# Tuning an antibody against ANL27

The target is ANL27 from Synechococcus elongatus: MTAREFLRDVRQFFPNAGLRNASPQKHAAYCAEHETFICYNLETQCWLIETAFDYIFENELTQAVSQMSTARRPRTLATV

The starting antibody Fv has these heavy and light chains: VH: EVQLQQSGAELVKPGASVKLSCTASGFTITDGHMHWVKQRPEQGLEWIGRIDPGNGITKYDPKFQGKATITADTSSNAAYLQLSSLTSEDTAVYFCARLESKSAYWGQGTLVTVSS VL: DIVLTQSPASLAVSLGQRATISCRASESLEFFEYPPMHWYQQKPGQPPKLLIYRASNLASGIPTRFSGSGSRTDFTLTINPVEADDVATYYCQQLRVQRVAFGGGTKLEIK

Modelled complex:
């Protein structure tokens, strides 16, 4: 997964998310609108979502978003 | 000041059900998840499950599927744990907790005693 | 699912000495410097009290003689120096995929 592919996937839920500093082992993004940090670990193939209230690890981004507290969860309007 | 105030001790018969309450003050329960934890003296801490009070979605440890039901009432700022078909194995202290990335707040615990 | 294995199950330490408690996770979940490993102290008749969050961060109001370290699967709680008030049971806790897992606990005694 490239950083561009990662950001495209993140932006399906967080349209205003921007890339953050990452490493060869991970991609990261931040969405100020939702105060949400999103990371993908390239080695373990797991997603992290972190907010003030949530610290969520999942194998799939959709599943991670579904577990966010209501106060931080984006509306899911993306269609592929 | 953040507080989680739990309902009082319960003495119940086998086969009955019980509903425990946990009322939050100093924060709004919809700001995060509410958790329930069981503790027997010999077994330590066992996570039962959690609820997102904003949408009512729950997640349970498989051991407690069918035994425990977690609910919340946003208007009273409270979470609840219902235990069904009680047996002696359900005799324990039950804690509610707010477990988050950088903080944890625990209720005082509610003793449930299942006795014939 | 995650299994947390604490060792030792109990230990006795002299006042003023160092206590070291280990927690091993069955799976690694490390994205950043802050793994989702937490440490709790519990005294009889009381709820657990958070000591350390994200492996190494001291919780509010906790004395600096408590510290945490570790990454990936191996985590350590250190109490140095041990004081009489530290007699308690200690639990590691990990959050993965919105699940809470607790270690079996470590009882600390003064010898």
């Amino acid at each position: 997964m490239t950083a561009r592919e990662f950001l495209r996937d993140v932006r399906q839920f967080f349209p205003n998310a921007g890339l953050r500093n990452a490493s060869p082992q991970k991609h990261a993004a931040y969405c100020a609108e939702h105060e949400t940090f999103i990371c993908y670990n390239l080695e373990t193939q797991c997603w992290l979502i972190e907010t003030a209230f949530d610290y969520i690890f999942e194998n799939e981004l959709t599943q991670a978003v579904s577990q966010m507290s209501t106060a931080r969860r984006p509306r899911t309007l993306a269609t592929v | 000041e953040v507080q989680l105030q739990q309902s009082g001790a319960e003495l119940v018969k086998p086969g009955a059900s019980v509903k425990l309450s946990c009322t939050a003050s100093g924060f709004t329960i919809t700001d995060g998840h509410m958790h329930w934890v069981k503790q027997r003296p010999e077994q330590g801490l066992e996570w039962i499950g959690r609820i997102d009070p904003g949408n009512g979605i729950t997640k349970y440890d498989p051991k407690f599927q069918g035994k425990a039901t977690i609910t919340a009432d946003t208007s009273s700022n409270a979470a609840y744990l219902q235990l069904s078909s009680l047996t002696s194995e359900d005799t324990a202290v039950y804690f509610c907790a707010r477990l988050e990335s950088k903080s944890a707040y625990w209720g005082q615990g509610t003793l449930v005693t299942v006795s014939s | 699912d995650i299994v947390l294995t604490q060792s030792p199950a109990s230990l006795a330490v002299s006042l003023g000495q160092r206590a070291t408690i280990s927690c091993r996770a069955s799976e690694s979940l490390e994205f950043f410097e802050y793994p989702p490993m937490h440490w709790y102290q519990q005294k009889p008749g009381q709820p657990p009290k958070l000591l350390i969050y994200r492996a190494s961060n001291l919780a509010s109001g906790i004395p600096t003689r408590f510290s945490g370290s570790g990454s990936r699967t191996d985590f350590t709680l250190t109490i140095n120096p041990v004081e009489a008030d530290d007699v308690a049971t200690y639990y590691c806790q990990q959050l993965r995929v919105q699940r809470v897992a607790f270690g079996g606990g470590t009882k600390l005694e003064i010898k």

The site spans target strands carrying Phe37, Cys39, Glu50 and the run from Asp54 to Glu58, plus loops around Phe53 and Thr70. Numbering is sequential along each chain, and residues not called heavy or light are the target's. Every structure and effect on binding here is computed, not measured. Each mutant is compared with the incumbent, the best design so far.

## The heavy loops and light CDR1

What happens on changing heavy aspartate 52 to glutamate and light phenylalanine 32 to isoleucine? The aspartate hydrogen-bonds to Thr70 and pairs with Arg73, while the phenylalanine rests on Lys26 and Cys39. Predicted binding is reduced, and the mutant has no reliable pose. Charge and hydrophobicity are conserved, so length and shape may matter.

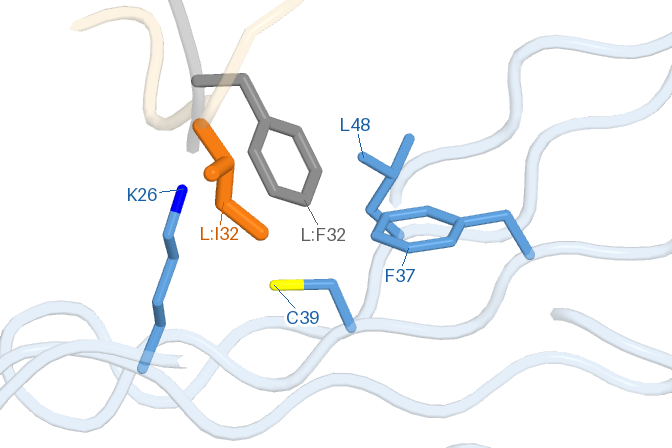
Light phenylalanine 32 to isoleucine, overlaid on the earlier pose near Lys26, Phe37 and Cys39, with the old side chain gray, the new one orange and target residues blue. Each close-up shows one of several predicted models, with close polar atoms joined by dashes; a bond that most other predictions lack is treated as absent in the text.

How about light proline 36 to aspartate with light arginine 54 to glutamate? The proline lies against Tyr55 and Phe57; the arginine touches Tyr55 and forms a salt bridge with Glu50. This mutant is a far poorer predicted binder, with no dependable placement. Trading a salt bridge for two acids near Glu50 probably brings repulsion.

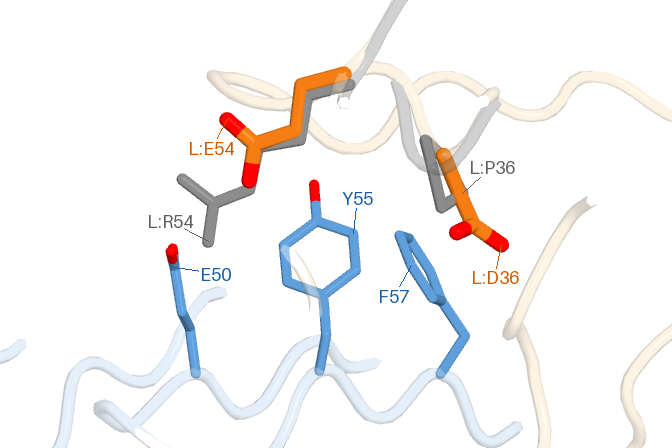
Light proline 36 to aspartate and light arginine 54 to glutamate, overlaid on the earlier pose by Glu50, Tyr55 and Phe57.

What of heavy serine 101 to glutamate and light tyrosine 34 to phenylalanine? The serine grazes Thr51, Asp54 and Tyr55, and the tyrosine's backbone hydrogen-bonds to Tyr55. The pair ranks worse, and its pose is uncertain. Phenylalanine could keep a backbone bond, so suspicion falls on the larger, acidic side chain beside Asp54.

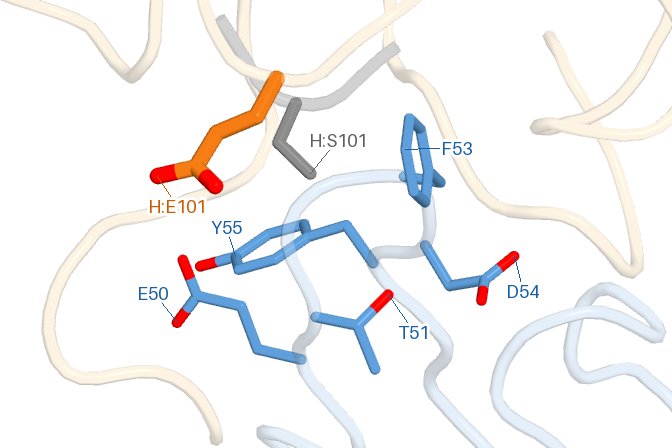
Heavy serine 101 to glutamate, overlaid on the earlier pose near Glu50, Asp54 and Tyr55.

Where do heavy glycine 54 to tyrosine and light phenylalanine 32 to glutamate lead? The glycine just brushes Thr70, and the phenylalanine covers Lys26 and Cys39. Together they are predicted to diminish binding. No convincing pose emerges, but crowding at Thr70 or loss of aromatic packing could be responsible.

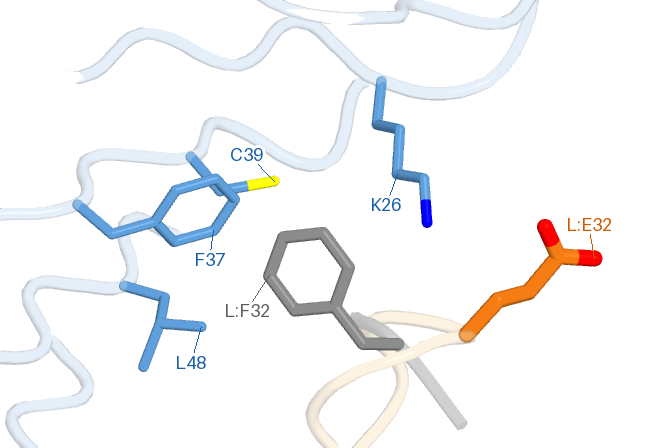
Light phenylalanine 32 to glutamate near Lys26, Phe37, Cys39 and Leu48.

And heavy arginine 50 to histidine with heavy glycine 54 to threonine? The arginine has no lasting target contact, and the glycine only skims Thr70. The mutant ranks worse and finds no settled position. Contacts offer little explanation, though the loop may need glycine's flexibility.

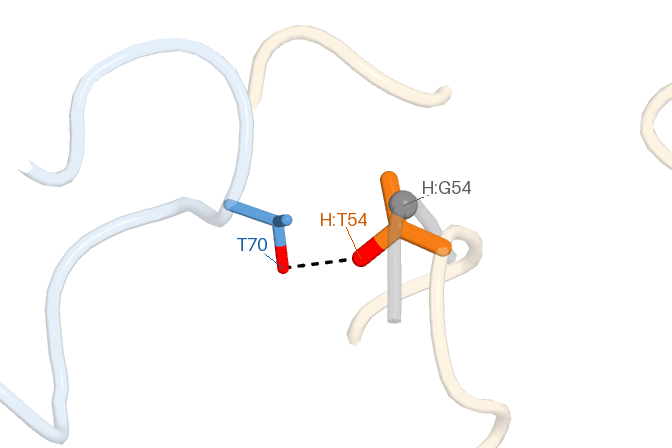
Heavy glycine 54 to threonine beside Thr70.

What follows from heavy histidine 33 to threonine and light phenylalanine 31 to isoleucine? The histidine leans on Ser69, and the phenylalanine spreads across Asn41, Cys46, Trp47, Leu48 and Phe57. Predicted binding is reduced, with no trustworthy pose. Threonine may fall short of Ser69, or branched isoleucine may sit awkwardly in its loop.

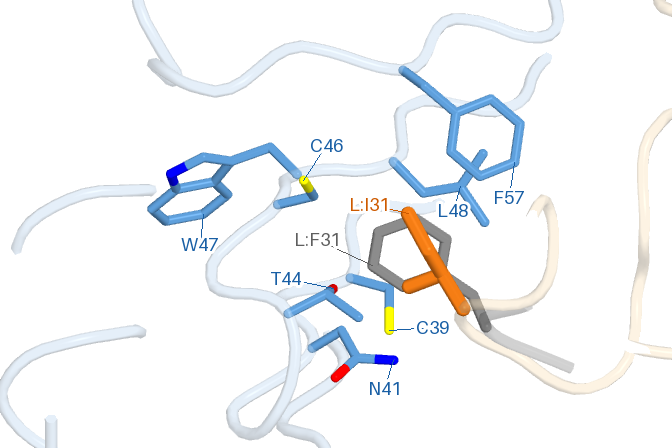
Light phenylalanine 31 to isoleucine, overlaid on the earlier pose among Asn41, Trp47, Leu48 and Phe57.

## Light CDR1 and CDR3 on the target's strands

What about light phenylalanine 31 to glycine and light valine 97 to asparagine? The phenylalanine has that broad patch from Asn41 to Phe57, whereas the valine hardly reaches Gln67. Predicted binding is improved, and this mutant becomes the incumbent.

Light Gly31 makes only glancing contact, but light Asn97 hydrogen-bonds to Asp54 and to the backbones of Tyr55 and Phe57. Light Phe32 leaves its packing on Lys26 for Ala28 and gains a backbone bond to Glu50, while light Tyr34 loses its bond to Tyr55. Perhaps glycine lets one loop resettle as asparagine fastens the other to the strand, though their contributions cannot be separated.

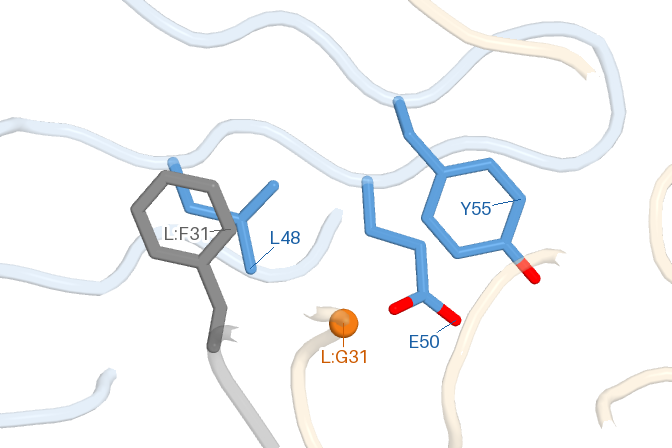
Light phenylalanine 31 to glycine near Leu48, Glu50 and Tyr55, with the old binder overlaid on the new pose.

How do light glycine 31 to leucine and light leucine 95 to tyrosine fare? The glycine lightly touches Lys26, Leu48, Glu50 and Tyr55; the leucine sits against Asp54. The result is a poorer predicted binder. Light Leu31 reaches Asn41 and Phe57, and light Tyr95 contacts Tyr55 and Phe53's backbone. However, light Phe32 leaves Ala28 and Phe37, suggesting that added bulk dislodges it.

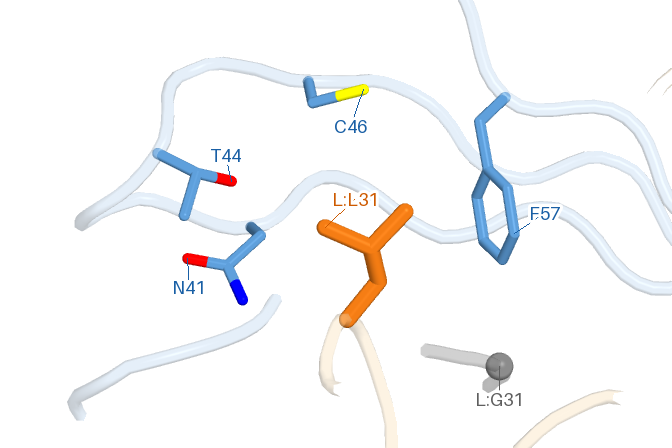
Light glycine 31 to leucine near Asn41, Cys46 and Phe57, with the old binder overlaid on the new pose.

What comes of light phenylalanine 32 to aspartate and light leucine 95 to threonine? The ring now lies on Ala28, Phe37 and Cys39, and the leucine meets Asp54. This mutant ranks worse. Light Asp32 forms a salt bridge with Lys26, light Thr95 scarcely touches Tyr55, and light Asn97 and light Gln98 lose backbone bonds to Asp54. An exposed salt bridge probably cannot repay the lost packing.

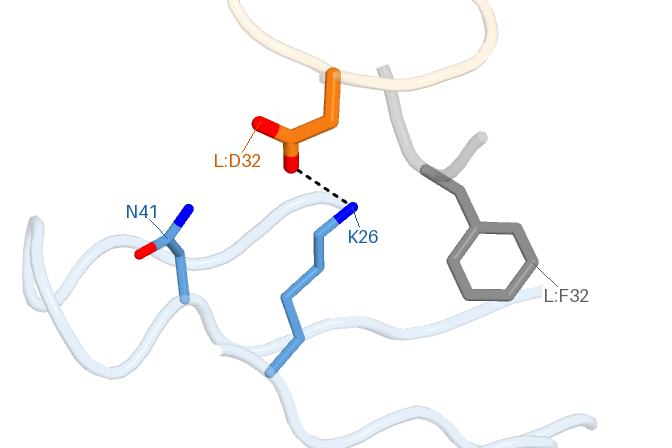
Light phenylalanine 32 to aspartate near Lys26 and Asn41, with the old binder overlaid on the new pose.

What if we change light tyrosine 34 to glycine and light asparagine 97 to phenylalanine? The tyrosine brushes Glu50 and Tyr55, while the asparagine bonds to Asp54, Tyr55 and Phe57. The changes are predicted to diminish binding. Light Gly34 still grazes Tyr55. Light Phe97 keeps the backbone pairing with Tyr55 and contacts Ile56 and Gln67, but loses the other two bonds, which may be worth more than the packing.

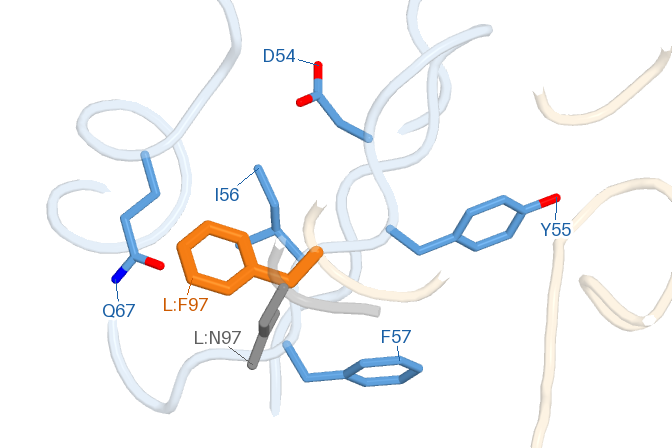
Light asparagine 97 to phenylalanine beside Asp54, Tyr55, Ile56, Phe57 and Gln67.

How about light glycine 31 to arginine with light leucine 95 to isoleucine? The glycine is barely in contact, and the leucine rests on Asp54. Predicted binding is reduced. The pose shifts: light Arg31 meets Thr44, light Ile95 only skims Tyr55, light Phe32 leaves Ala28, and heavy Ser101 loses Ala52 and Tyr55. A large side chain at light 31 again seems to disturb the fit.

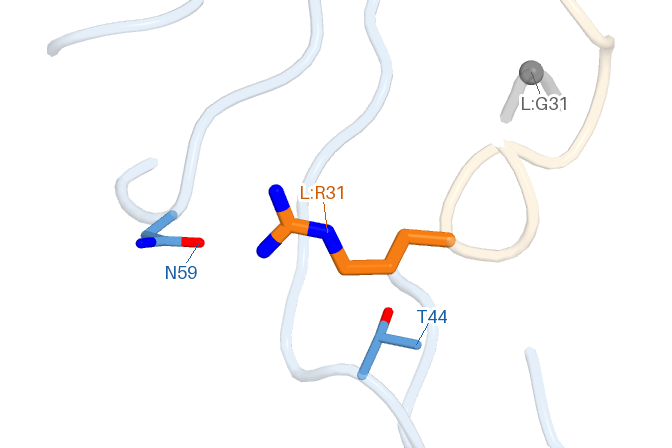
Light glycine 31 to arginine near Thr44 and Asn59, with the old binder overlaid on the new pose.

## Around Ser69 and the stretch from Ala52 to Phe57

What do heavy histidine 33 to glutamine and light proline 36 to asparagine bring? The histidine touches Ser69, and the proline touches Tyr55. The mutant is a better predicted binder and takes over as incumbent. Heavy Gln33 adds a hydrogen bond to Ser69, light Asn36 keeps the Tyr55 contact, and heavy Arg98 settles on Phe53, although light Asn97 and light Gln98 lose backbone bonds to Asp54. Glutamine's reach may help, and asparagine avoids the charge of the earlier aspartate, but neither is tested alone.

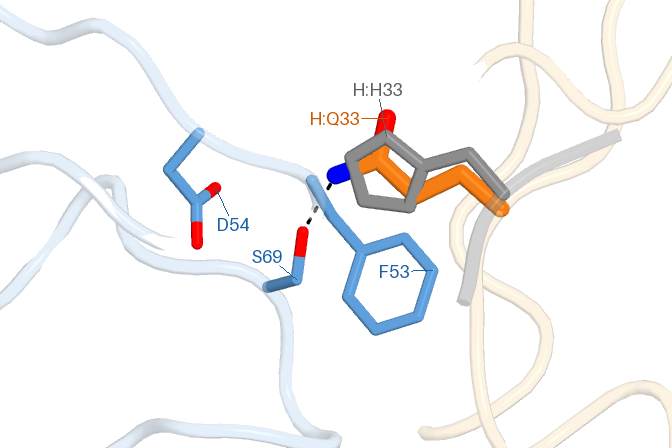
Heavy histidine 33 to glutamine near Phe53, Asp54 and Ser69.

What about heavy arginine 98 to serine and light asparagine 97 to aspartate? The arginine lies against Phe53, and the asparagine bonds to the backbones of Tyr55 and Phe57. Predicted binding is sharply reduced, leaving no credible pose. Aspartate lacks asparagine's side-chain hydrogen-bond donor and brings negative charge to an acidic strand, while serine is probably too short to reach Phe53.

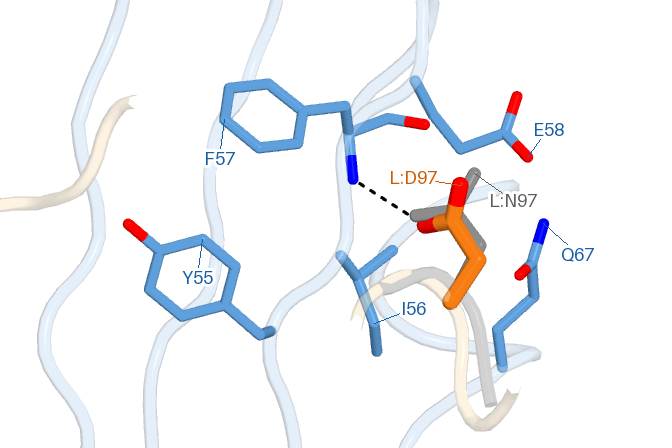
Light asparagine 97 to aspartate beside Tyr55, Phe57 and Glu58.

How do heavy serine 101 to leucine and light asparagine 97 to methionine compare? The serine nestles against Ala52, backbone bonded to backbone, and the asparagine holds Tyr55 and Phe57. The pair ranks far worse. Heavy Leu101 adds packing on Glu50, Asp54 and Tyr55. Light Met97 keeps the Tyr55 pairing, gains a backbone bond to Asp54 and touches Ile56 and Phe57, but loses the bond to Phe57. Contacts alone hardly explain so large a drop; covering acidic groups with a greasy side chain may contribute.

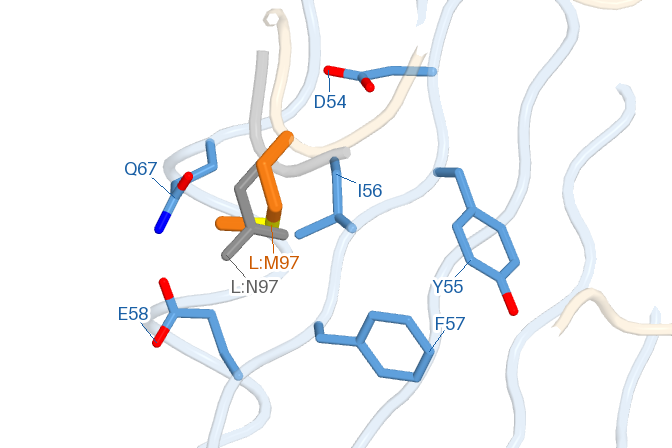
Light asparagine 97 to methionine along Asp54, Tyr55, Ile56 and Phe57.

Where do heavy arginine 98 to asparagine and light leucine 95 to tyrosine leave us? The arginine rests on Phe53, while the leucine now only grazes Phe53 and Tyr55. This is a poorer predicted binder. Light Tyr95 bonds to Phe53's backbone and presses on Phe53 and Asp54, but heavy Asn98 makes no stable contact. The ring may be too bulky here, or the arginine may be missed.

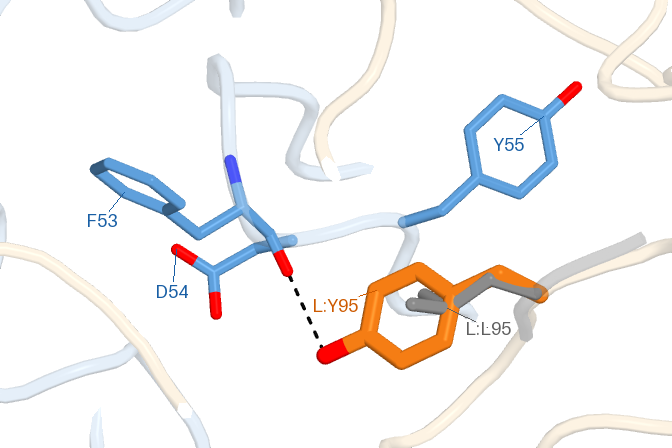
Light leucine 95 to tyrosine beside Phe53, Asp54 and Tyr55.

What happens with light leucine 95 to isoleucine and light glutamine 98 to serine? The leucine brushes Phe53 and Tyr55, and the glutamine bonds to Gln67's backbone. Together they are predicted to boost binding, giving a new incumbent. Light Ile95 sits against Asp54 and Tyr55, and light Ser98 bonds to Asp54 through both backbone and side chain. Light Asn97 regains its Asp54 bond, and heavy Lys59 bonds to Gln67. A compact serine may let the loop close around Asp54. Isoleucine also appeared in a losing mutant, so its value is unclear.

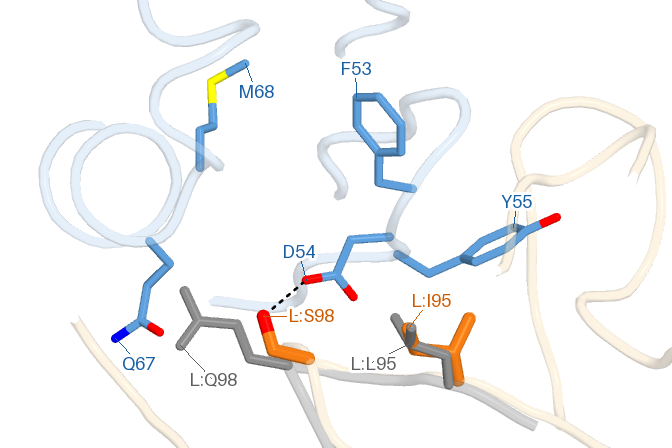
Light leucine 95 to isoleucine and light glutamine 98 to serine near Asp54, Tyr55 and Gln67.

What of heavy aspartate 52 to asparagine with light asparagine 97 to phenylalanine? The aspartate bonds to Thr70's side chain and backbone, and the asparagine to Asp54, Tyr55 and Phe57. The mutant ranks far worse, with no reliable pose. Altering two hydrogen-bonding anchors at once probably loosens both chains' hold.

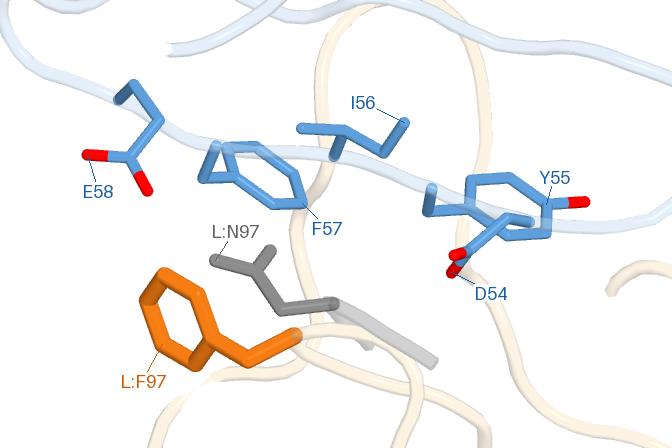
Light asparagine 97 to phenylalanine, overlaid on the earlier pose along Asp54, Tyr55 and Phe57.

## What ANL27 wants

The best design carries heavy Gln33 and light Gly31, Asn36, Ile95, Asn97 and Ser98. It is a far better predicted binder than the start, and its interface is modelled with confidence.

Its sequence is: VH: EVQLQQSGAELVKPGASVKLSCTASGFTITDGQMHWVKQRPEQGLEWIGRIDPGNGITKYDPKFQGKATITADTSSNAAYLQLSSLTSEDTAVYFCARLESKSAYWGQGTLVTVSS VL: DIVLTQSPASLAVSLGQRATISCRASESLEGFEYPNMHWYQQKPGQPPKLLIYRASNLASGIPTRFSGSGSRTDFTLTINPVEADDVATYYCQQIRNSRVAFGGGTKLEIK

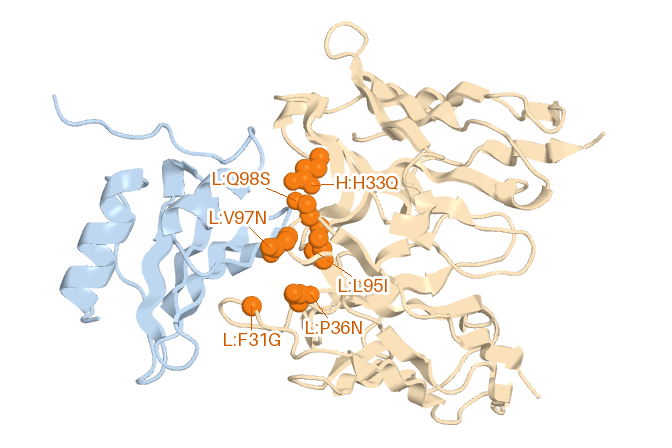
The final complex, with the target pale blue, the binder pale orange and side chains that differ from the start as orange spheres.

The predictions favor small, neutral hydrogen-bonding residues along the strand from Asp54 to Phe57: asparagine at light 97 and serine at light 98, beside a medium aliphatic residue at light 95. They favor an aromatic ring at light 32 over Ala28, Phe37 and Cys39, with glycine next door at light 31. Light Arg54 supplies a positive partner for Glu50, and light Asn36 rests on Tyr55.

On the heavy chain, they favor Gln33 at Ser69, Asp52 at Thr70, a small Ser101 against Ala52, and keeping Gly54 and Arg98. Because changes came in pairs, each preference is an inference. The things to avoid appear to be new acids near Glu50 and Asp54, bulk at light 31 or heavy 101, and hydrophobic replacements for light Asn97, even when they add contacts.